Biochemist: How does an antibody grip a site that mixes exposed backbone, greasy side chains and charges of both signs? The target is an ASCH domain-containing protein from Aspergillaceae.

Target sequence: MKSTSDIFMSIKPEHMQNIASGSKNHEYRSYLLPSSIKHIWFYTTSPIKRIEYVARISPGKIPGEVPNDGGIGNAEFNAGLKESKYGYEILALWEVEDAR

Starting antibody Fv: VH: QVQLPESGPRLVKPSETLSLTCSVSGESGSNDAGIWTWIRQHPGKGLEWIGNIHYIGNTNYSPSLKTRLTISIDTSKNQFYLRLNSATAADTAVYYCARTGRASKGRLYEPRGLPVWGQGTTVTVSS VL: DIVMTQSPLSLPVTPGEPASISCRSSQSLLDSSGSSYLDWYLQKPGQSPQLLIYLASNRASGVPDRFSGSGSGTYFTLKISRVEAEDVGVYYCMQGFQIPKTFGQGTKVEIK

This is the structural model for those sequences.
């Protein structure tokens, strides 16, 4: 089995819009991705139902390790108020030109 | 090429409201992504971060100005606004708007730094 | 508030020679992923500030490779390997780690 640097994740349309606008600069999840994973291909769920964006991400961060910079969810995560255990910074974002 | 011209009254009387507009030009479509920031520079001094607004409307303000400050957006006009109530001589400065990166088709999005700045507009608060 | 302290505040330079500016923060700008949330800006005479470096060491698009940033945590350095006449102006560091975002006092670089 070959290693890969990419992973696919589902995301609701409103959360994807928050990432695409820059208002949400971290994606929060309950699981730790291997540090070899560098990109998330976001599948935007109904009604969009396609991959719209690919992101380059940081390694996972734990509460207290995310900047309190005003990004959506950051202060709440650092305060331990989210159920998610890991935050992944969106370092770069590309819209997929042929998204379906 | 995107430009962020600032406009508004150049002279404001003490106790009145300082109001500025940052317009987006040289870009097609709406200003539907990014974080827009107001920064000011007092005469002969350094840069001071005032606050920002995210595309979805949430704001962050410098605590020293928070009680007097409103930053807002009108996406239909591609315009961003600064209102600073109860102006004093200490508010005399050059005011800049600036923007972070945002997602766009086939382009690397870099969410850190302020790569786009307006030319600045001088506001004098004087009787 | 995170206080950003620059040194020196005035830096006379000779074209063709290296220059170095430092910036210290009153608390760490480092997250666990190894990123330090520190930008460098240059304000040339009569112009708006322009981004040189973000995340301590990344050059912004169009910035010449004679500019480099280094450092982590609380101490950061901007270096110009060979100063050119167009490099004069005031250099600012800025922290993006927490609200309010804060700038250093500035370092005025001028030809001696």
């Amino acid at each position: 089995m070959k290693s890969t640097s990419d992973i696919f994740m589902s995301i609701k349309p409103e959360h994807m819009q928050n990432i695409a606008s820059g208002s949400k600069n971290h994606e929060y999840r309950s699981y730790l991705l291997p540090s070899s994973i560098k990109h998330i291909w976001f599948y935007t769920t109904s009604p969009i139902k396609r991959i719209e964006y690919v992101a380059r991400i940081s390694p996972g961060k734990i509460p207290g390790e995310v900047p309190n910079d005003g990004g959506i969810g950051n202060a709440e995560f650092n305060a331990g108020l989210k159920e998610s255990k890991y935050g992944y910074e969106i370092l770069a974002l590309w819209e997929v030109e042929d998204a379906r | 090429q995107v430009q962020l011209p600032e406009s508004g009254p150049r002279l404001v009387k003490p106790s009145e409201t300082l109001s500025l507009t940052c317009s987006v030009s040289g870009e097609s479509g709406s200003n539907d992504a990014g974080i827009w920031t107001w920064i000011r520079q007092h005469p002969g001094k350094g840069l001071e971060w005032i606050g920002n607004i995210h595309y979805i409307g949430n704001t962050n303000y410098s605590p020293s100005l928070k009680t007097r400050l409103t930053i807002s957006i009108d996406t239909s006009k591609n315009q961003f606004y600064l209102r600073l109530n109860s102006a004093t001589a200490a508010d005399t400065a050059v005011y800049y708007c600036a923007r972070t990166g945002r997602a766009s088709k086939g382009r690397l999005y870099e969410p850190r730094g302020l790569p786009v700045w307006g030319q600045g507009t001088t506001v004098t608060v004087s009787s | 508030d995170i206080v950003m302290t620059q040194s020196p505040l005035s830096l006379p330079v000779t074209p063709g020679e290296p220059a170095s500016i430092s910036c210290r923060s009153s608390q760490s700008l480092l997250d666990s992923s190894g990123s330090s949330y520190l930008d460098w800006y240059l304000q040339k005479p009569g112009q708006s500030p322009q981004l040189l470096i973000y995340l301590a060491s990344n050059r912004a698009s169009g910035v010449p490779d004679r500019f480099s940033g280094s450092g982590s945590g609380t101490y950061f350095t901007l270096k110009i390997s060979r100063v050119e006449a167009e490099d004069v102006g005031v250099y600012y560091c800025m922290q993006g780690f927490q609200i309010p975002k804060t700038f250093g006092q500035g370092t005025k670089v001028e030809i001696k």

Structural biologist: It has to satisfy polar groups while covering nonpolar ones. Every structure and binding effect here is computed, not measured. Numbering is sequential along each chain; antibody residues carry VH or VL, and the rest are the target's. Initially, VH CDR-H3 lies along the strand bearing Leu93, other VH loops meet Ser21 to Ser23, and VL covers the loop from Pro59 to Asp69.

Biochemist: Judge VH Arg107→Trp: does predicted binding drop?

Structural biologist: No, it holds steady. Both side chains merely graze Leu93 and Trp94 from CDR-H3, so the ring apparently finds little to grip. The starting design remains the baseline.

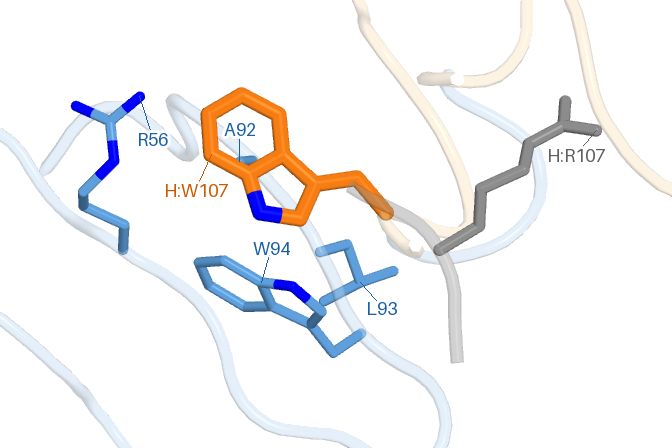
VH Arg107→Trp near Leu93 and Trp94, with the old side chain gray, the new one orange and target residues blue. The close-ups each come from a single predicted structure, whose polar contacts are dashed; the text follows the consensus of the predictions, so the two can differ.

Biochemist: True or false: VH Leu108→Tyr + VL Phe97→Val would boost affinity.

Structural biologist: False; predicted affinity falls steeply. VH Leu108 rests on Ala92 and Trp94, while VL Phe97, in CDR-L3, covers Pro67 and pairs backbones with Asn68. The variant has no reliable placement, so its contacts cannot apportion blame.

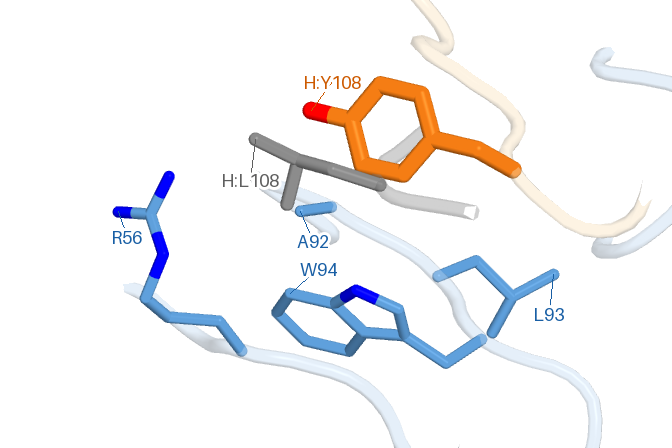
VH Leu108→Tyr beside Arg56, Ala92, Leu93 and Trp94.

Biochemist: Any binding benefit from VH Ser104→Asp?

Structural biologist: No benefit or harm is predicted. This CDR-H3 serine only brushes Glu95, and aspartate makes no lasting contact, which may explain why the added charge is tolerated.

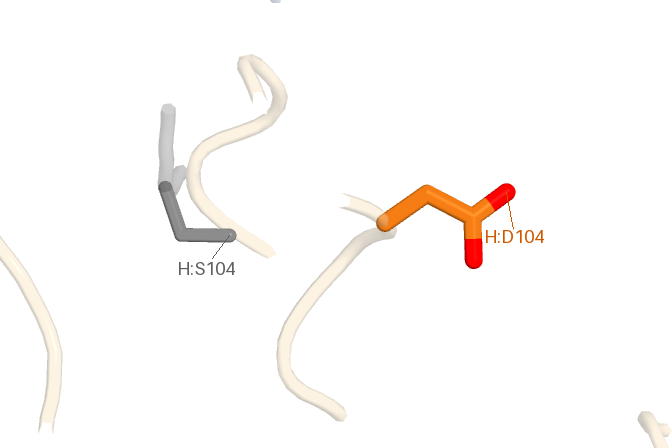
VH Ser104→Asp, with the old binder overlaid on the new pose and no target residue close enough to draw.

Biochemist: Judge VL Phe97→Val alone: does binding drop?

Structural biologist: Yes, the prediction drops sharply, and the pose is again uncertain. Aromatic rings stack well on proline, and valine is probably too short to cover Pro67. This change could by itself account for the earlier pair's loss.

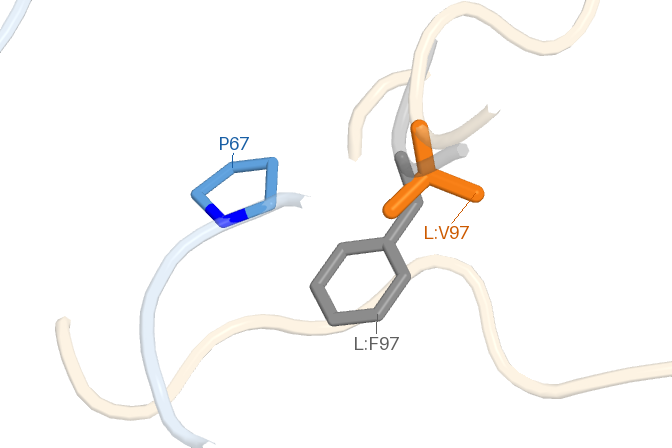
VL Phe97→Val beside Pro67.

Biochemist: True or false: VL Tyr37→Asp + VL Ile99→Val would raise affinity.

Structural biologist: False; computed affinity plunges, leaving no trustworthy pose. VL Tyr37, in CDR-L1, hydrogen-bonds to Lys61 and Glu89 and lies against Pro67. VL Ile99, in CDR-L3, touches Asp69 and pairs backbones with Asn68. Replacing a ring with an acid near Glu89 looks costly, but neither change is isolated.

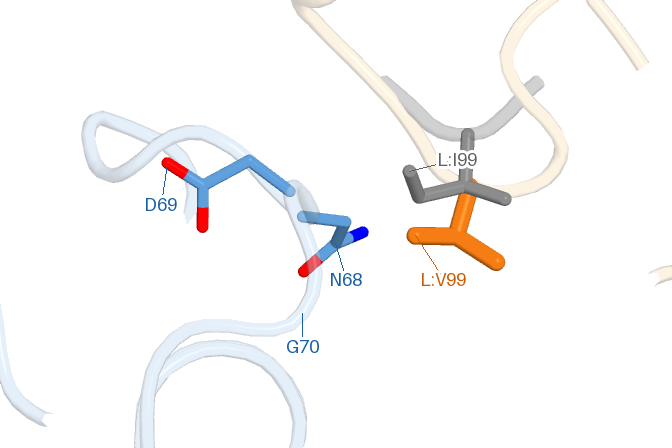
VL Ile99→Val beside Asn68, Asp69 and Gly70.

Biochemist: Any benefit from VH Leu108→Thr + VH Arg112→Pro?

Structural biologist: None. The pair is a severe predicted liability, with no dependable pose. Proline cannot replace the salt bridges from VH Arg112 in CDR-H3 to Asp69 and Glu89, and threonine offers Ala92 and Trp94 less nonpolar surface. Either could matter.

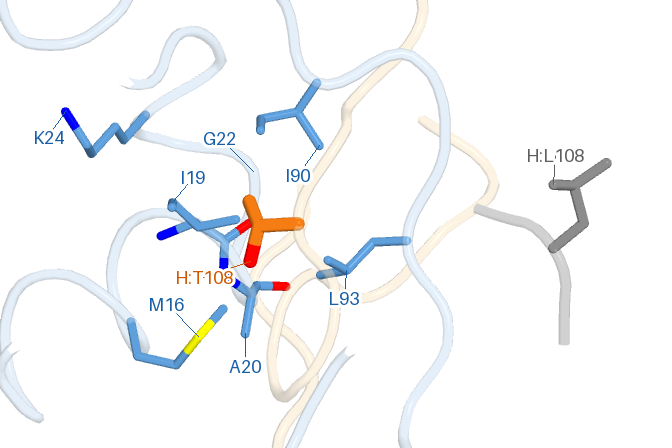
VH Leu108→Thr overlaid on the earlier design's pose, near Ile19, Ala20, Ile90 and Leu93.

Biochemist: Judge VL Ser35→Asn: does binding weaken?

Structural biologist: No, it is expected to stay level. This CDR-L1 serine skims Glu89, and asparagine skims Leu91 too, seemingly too lightly to matter. The baseline is still the starting design.

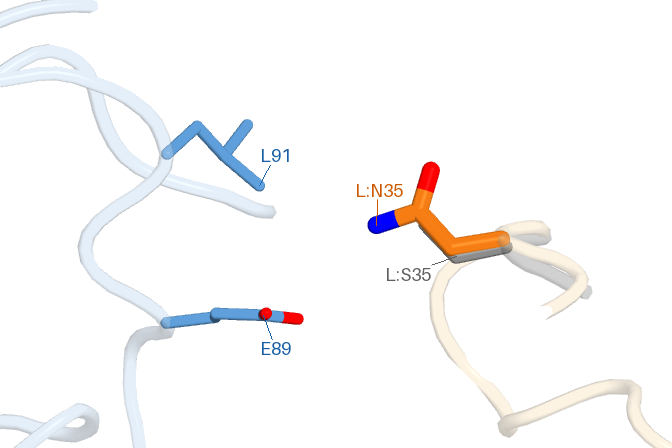
VL Ser35→Asn near Glu89 and Leu91.

Biochemist: True or false: VH His54→Tyr + VL Ile99→Leu would boost affinity.

Structural biologist: True, predicted affinity goes up, and this becomes the baseline. In CDR-H2, histidine touches Ser23, while the longer tyrosine also covers Gly22, whose lack of a side chain lets a ring approach closely. VL Leu99 keeps the contacts with Asn68 and Asp69. Elsewhere, VH Leu108 gains a backbone hydrogen bond with Leu93, while VH Ile35 leaves Gly22 and VH Ile56 leaves Ile72. The credit belongs to the pair.

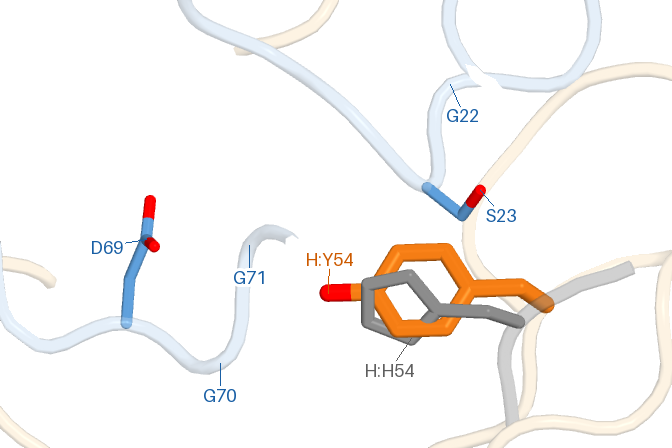
VH His54→Tyr near Gly22, Ser23 and Gly70.

Biochemist: Any benefit from VH Pro111→Ala?

Structural biologist: Yes, a predicted benefit, and it is carried forward. This CDR-H3 proline hardly reaches Ile90 and Leu91. Alanine sits against Leu91 and hydrogen-bonds to its backbone. Proline lacks an amide hydrogen and restricts the chain, so removing it plausibly lets the loop pair with the strand. Nearby, VH Tyr109 gains contact with Ile90 and a backbone bond with Leu93, and VH Glu110 forms a salt bridge with Arg56.

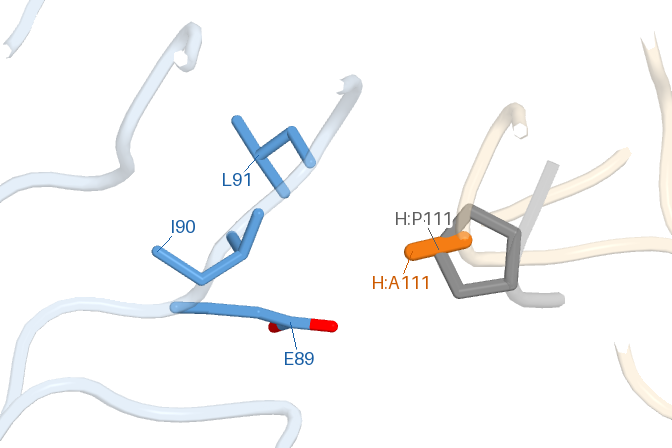
VH Pro111→Ala beside Glu89, Ile90 and Leu91.

Biochemist: Judge VH Asn58→Asp + VH Ala103→Pro: does binding drop?

Structural biologist: Yes, heavily, in the prediction. VH Asn58 in CDR-H2 grazes Ser23 and Ile72, while aspartate holds no contact. In CDR-H3, proline reaches Ala20, Tyr53 and Leu93, where alanine had no steady partner. But VH Leu108 loses Ala20, and VH Tyr54 shifts from Gly22 to Gly70. The new packing may displace better contacts, though the changes are not separated.

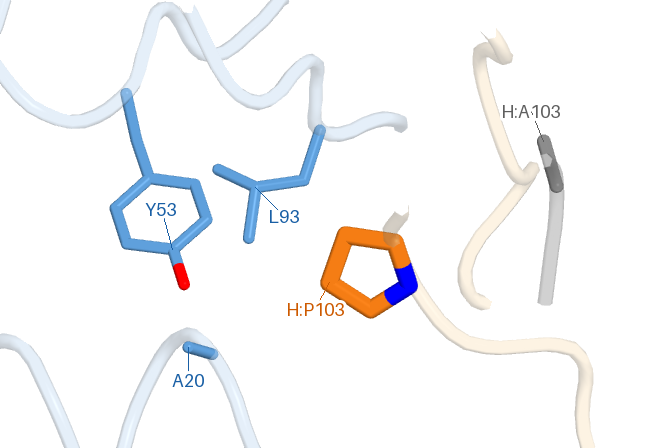
VH Ala103→Pro near Ala20, Tyr53 and Leu93, with the old binder overlaid on the new pose.

Biochemist: True or false: VH Ile56→Thr + VL Tyr37→Arg would improve affinity.

Structural biologist: False; modelled affinity goes far down. In CDR-H2, threonine touches Gln17 instead of Ser21 and Ser23. Arginine forms a salt bridge with Glu89 but gives up tyrosine's contacts with Lys61 and Pro67, and VH Tyr109 loses its bonds to Ile19 and Leu93. Matching one charge seems a poor substitute for a ring serving several partners.

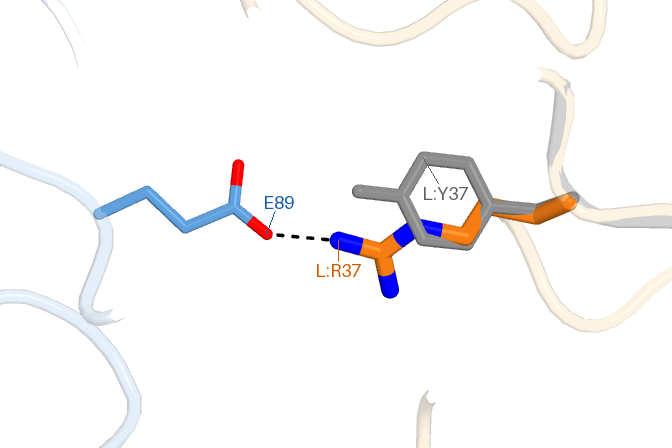
VL Tyr37→Arg beside Glu89, with the old binder overlaid on the new pose.

Biochemist: Any benefit from VH Ile56→Thr + VL Ser35→Asn?

Structural biologist: Yes, predicted binding improves, and both join the baseline. Threonine only brushes Ser21 and Ser23, where isoleucine packed, and asparagine skims Leu91, where serine now had no steady contact. These light touches do not explain the gain. Threonine's acceptability here does suggest that VL Arg37 caused the preceding loss.

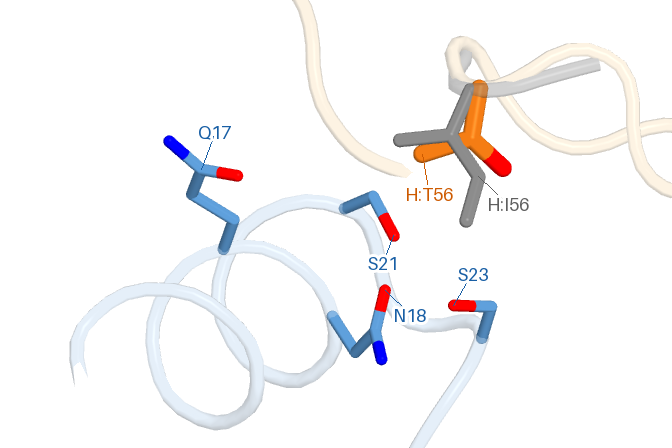
VH Ile56→Thr near Gln17, Asn18, Ser21 and Ser23.

Biochemist: Judge VH Leu108→Ile + VH Ala111→Pro: does binding drop?

Structural biologist: Yes, a large drop is predicted. VH Leu108 by now nestles against Ala20, Tyr53 and Leu93, whereas isoleucine, branching nearer the backbone, meets Trp94 instead. Proline still touches Leu91 but loses the backbone bond. Both changes may unsettle CDR-H3.

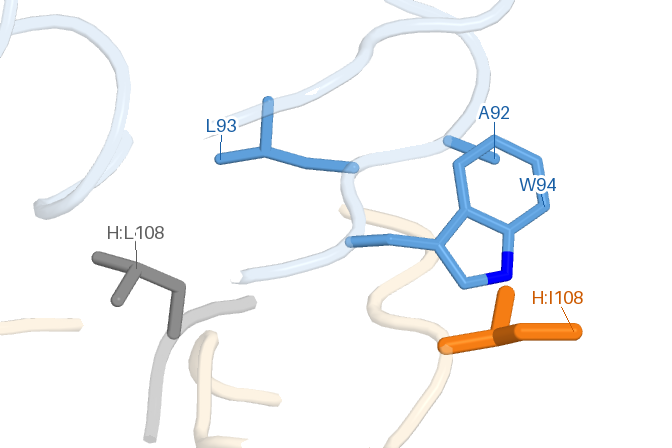
VH Leu108→Ile near Ala92, Leu93 and Trp94, with the old binder overlaid on the new pose.

Biochemist: True or false: VH Tyr55→Gln + VH Ala111→Pro would boost affinity.

Structural biologist: False; predicted affinity goes down. Neither residue at VH position 55, in CDR-H2, holds a target contact. Proline loses Leu91, and VH Leu108 comes away from Ala20, Tyr53 and Leu93. Given alanine's earlier gain, proline is the likelier cause.

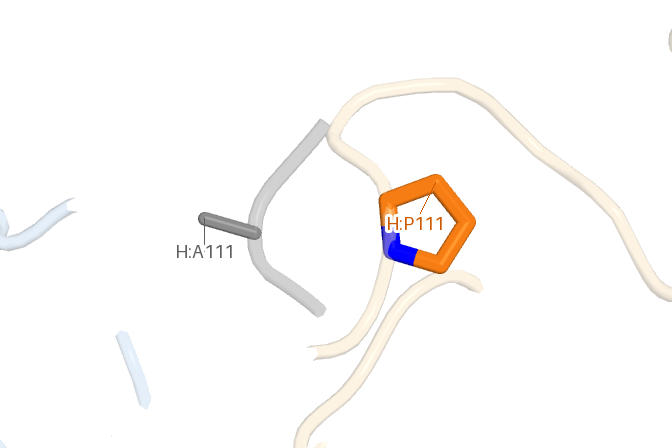
VH Ala111→Pro, with the old binder overlaid on the new pose and no target residue close enough to draw.

Biochemist: Any benefit from VH Leu108→Tyr + VH Arg112→Tyr?

Structural biologist: None; they are a major predicted liability. VH Tyr108 leaves leucine's patch for Ala92, Trp94 and a hydrogen bond to Arg56. VH Tyr112 trades salt bridges with Asp69 and Glu89 for a neutral hydrogen bond to Glu89, and VH Ala111 loses Leu91. Poorer shape and lost charge could both contribute.

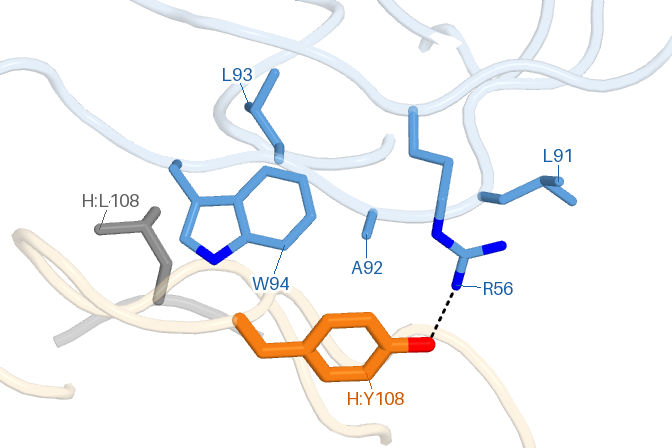
VH Leu108→Tyr near Arg56, Ala92 and Trp94, with the old binder overlaid on the new pose.

Biochemist: Which design comes out best overall?

Structural biologist: The one with VH His54→Tyr + VH Ile56→Thr + VH Pro111→Ala + VL Ser35→Asn + VL Ile99→Leu. It is predicted to bind far better than the start, with a confidently modelled interface.

Final sequences: VH: QVQLPESGPRLVKPSETLSLTCSVSGESGSNDAGIWTWIRQHPGKGLEWIGNIYYTGNTNYSPSLKTRLTISIDTSKNQFYLRLNSATAADTAVYYCARTGRASKGRLYEARGLPVWGQGTTVTVSS VL: DIVMTQSPLSLPVTPGEPASISCRSSQSLLDSSGNSYLDWYLQKPGQSPQLLIYLASNRASGVPDRFSGSGSGTYFTLKISRVEAEDVGVYYCMQGFQLPKTFGQGTKVEIK

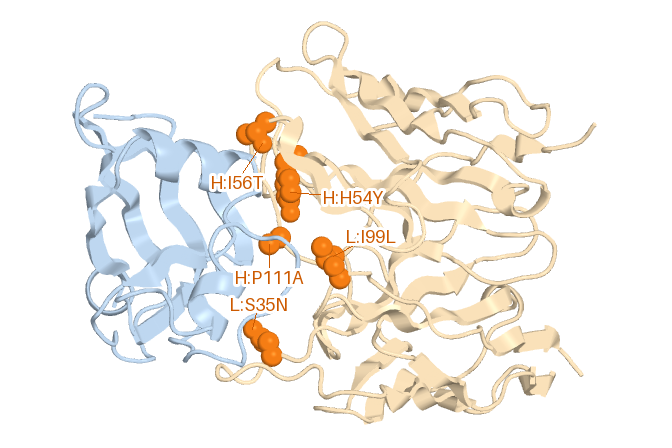
The whole final complex, with the target pale blue, the binder pale orange and side chains that differ from the start as orange spheres.

Biochemist: So what does this target want from a binder?

Structural biologist: The predictions favor a CDR-H3 that pairs backbones with Leu91 and Leu93, through a small residue like VH Ala111 and through VH Tyr109, whose ring adds packing. They favor VH Leu108 on the patch of Ala20, Tyr53 and Leu93, although its replacements are never tested alone. The best design also matches charges, with VH Arg112 facing Asp69 and Glu89, VH Glu110 facing Arg56, and VL Asp31 facing Lys61. Rings suit VL positions 37 and 97 around Pro67, and probably VH position 54 over Gly22.

The predictions argue against proline at VH position 111 and shrinking VL Phe97. Less directly, they discourage charging VL position 37, removing the charge at VH position 112, or crowding VH Leu108. Lone changes at the fringe, at VH positions 104 and 107 or VL position 35, make little predicted difference.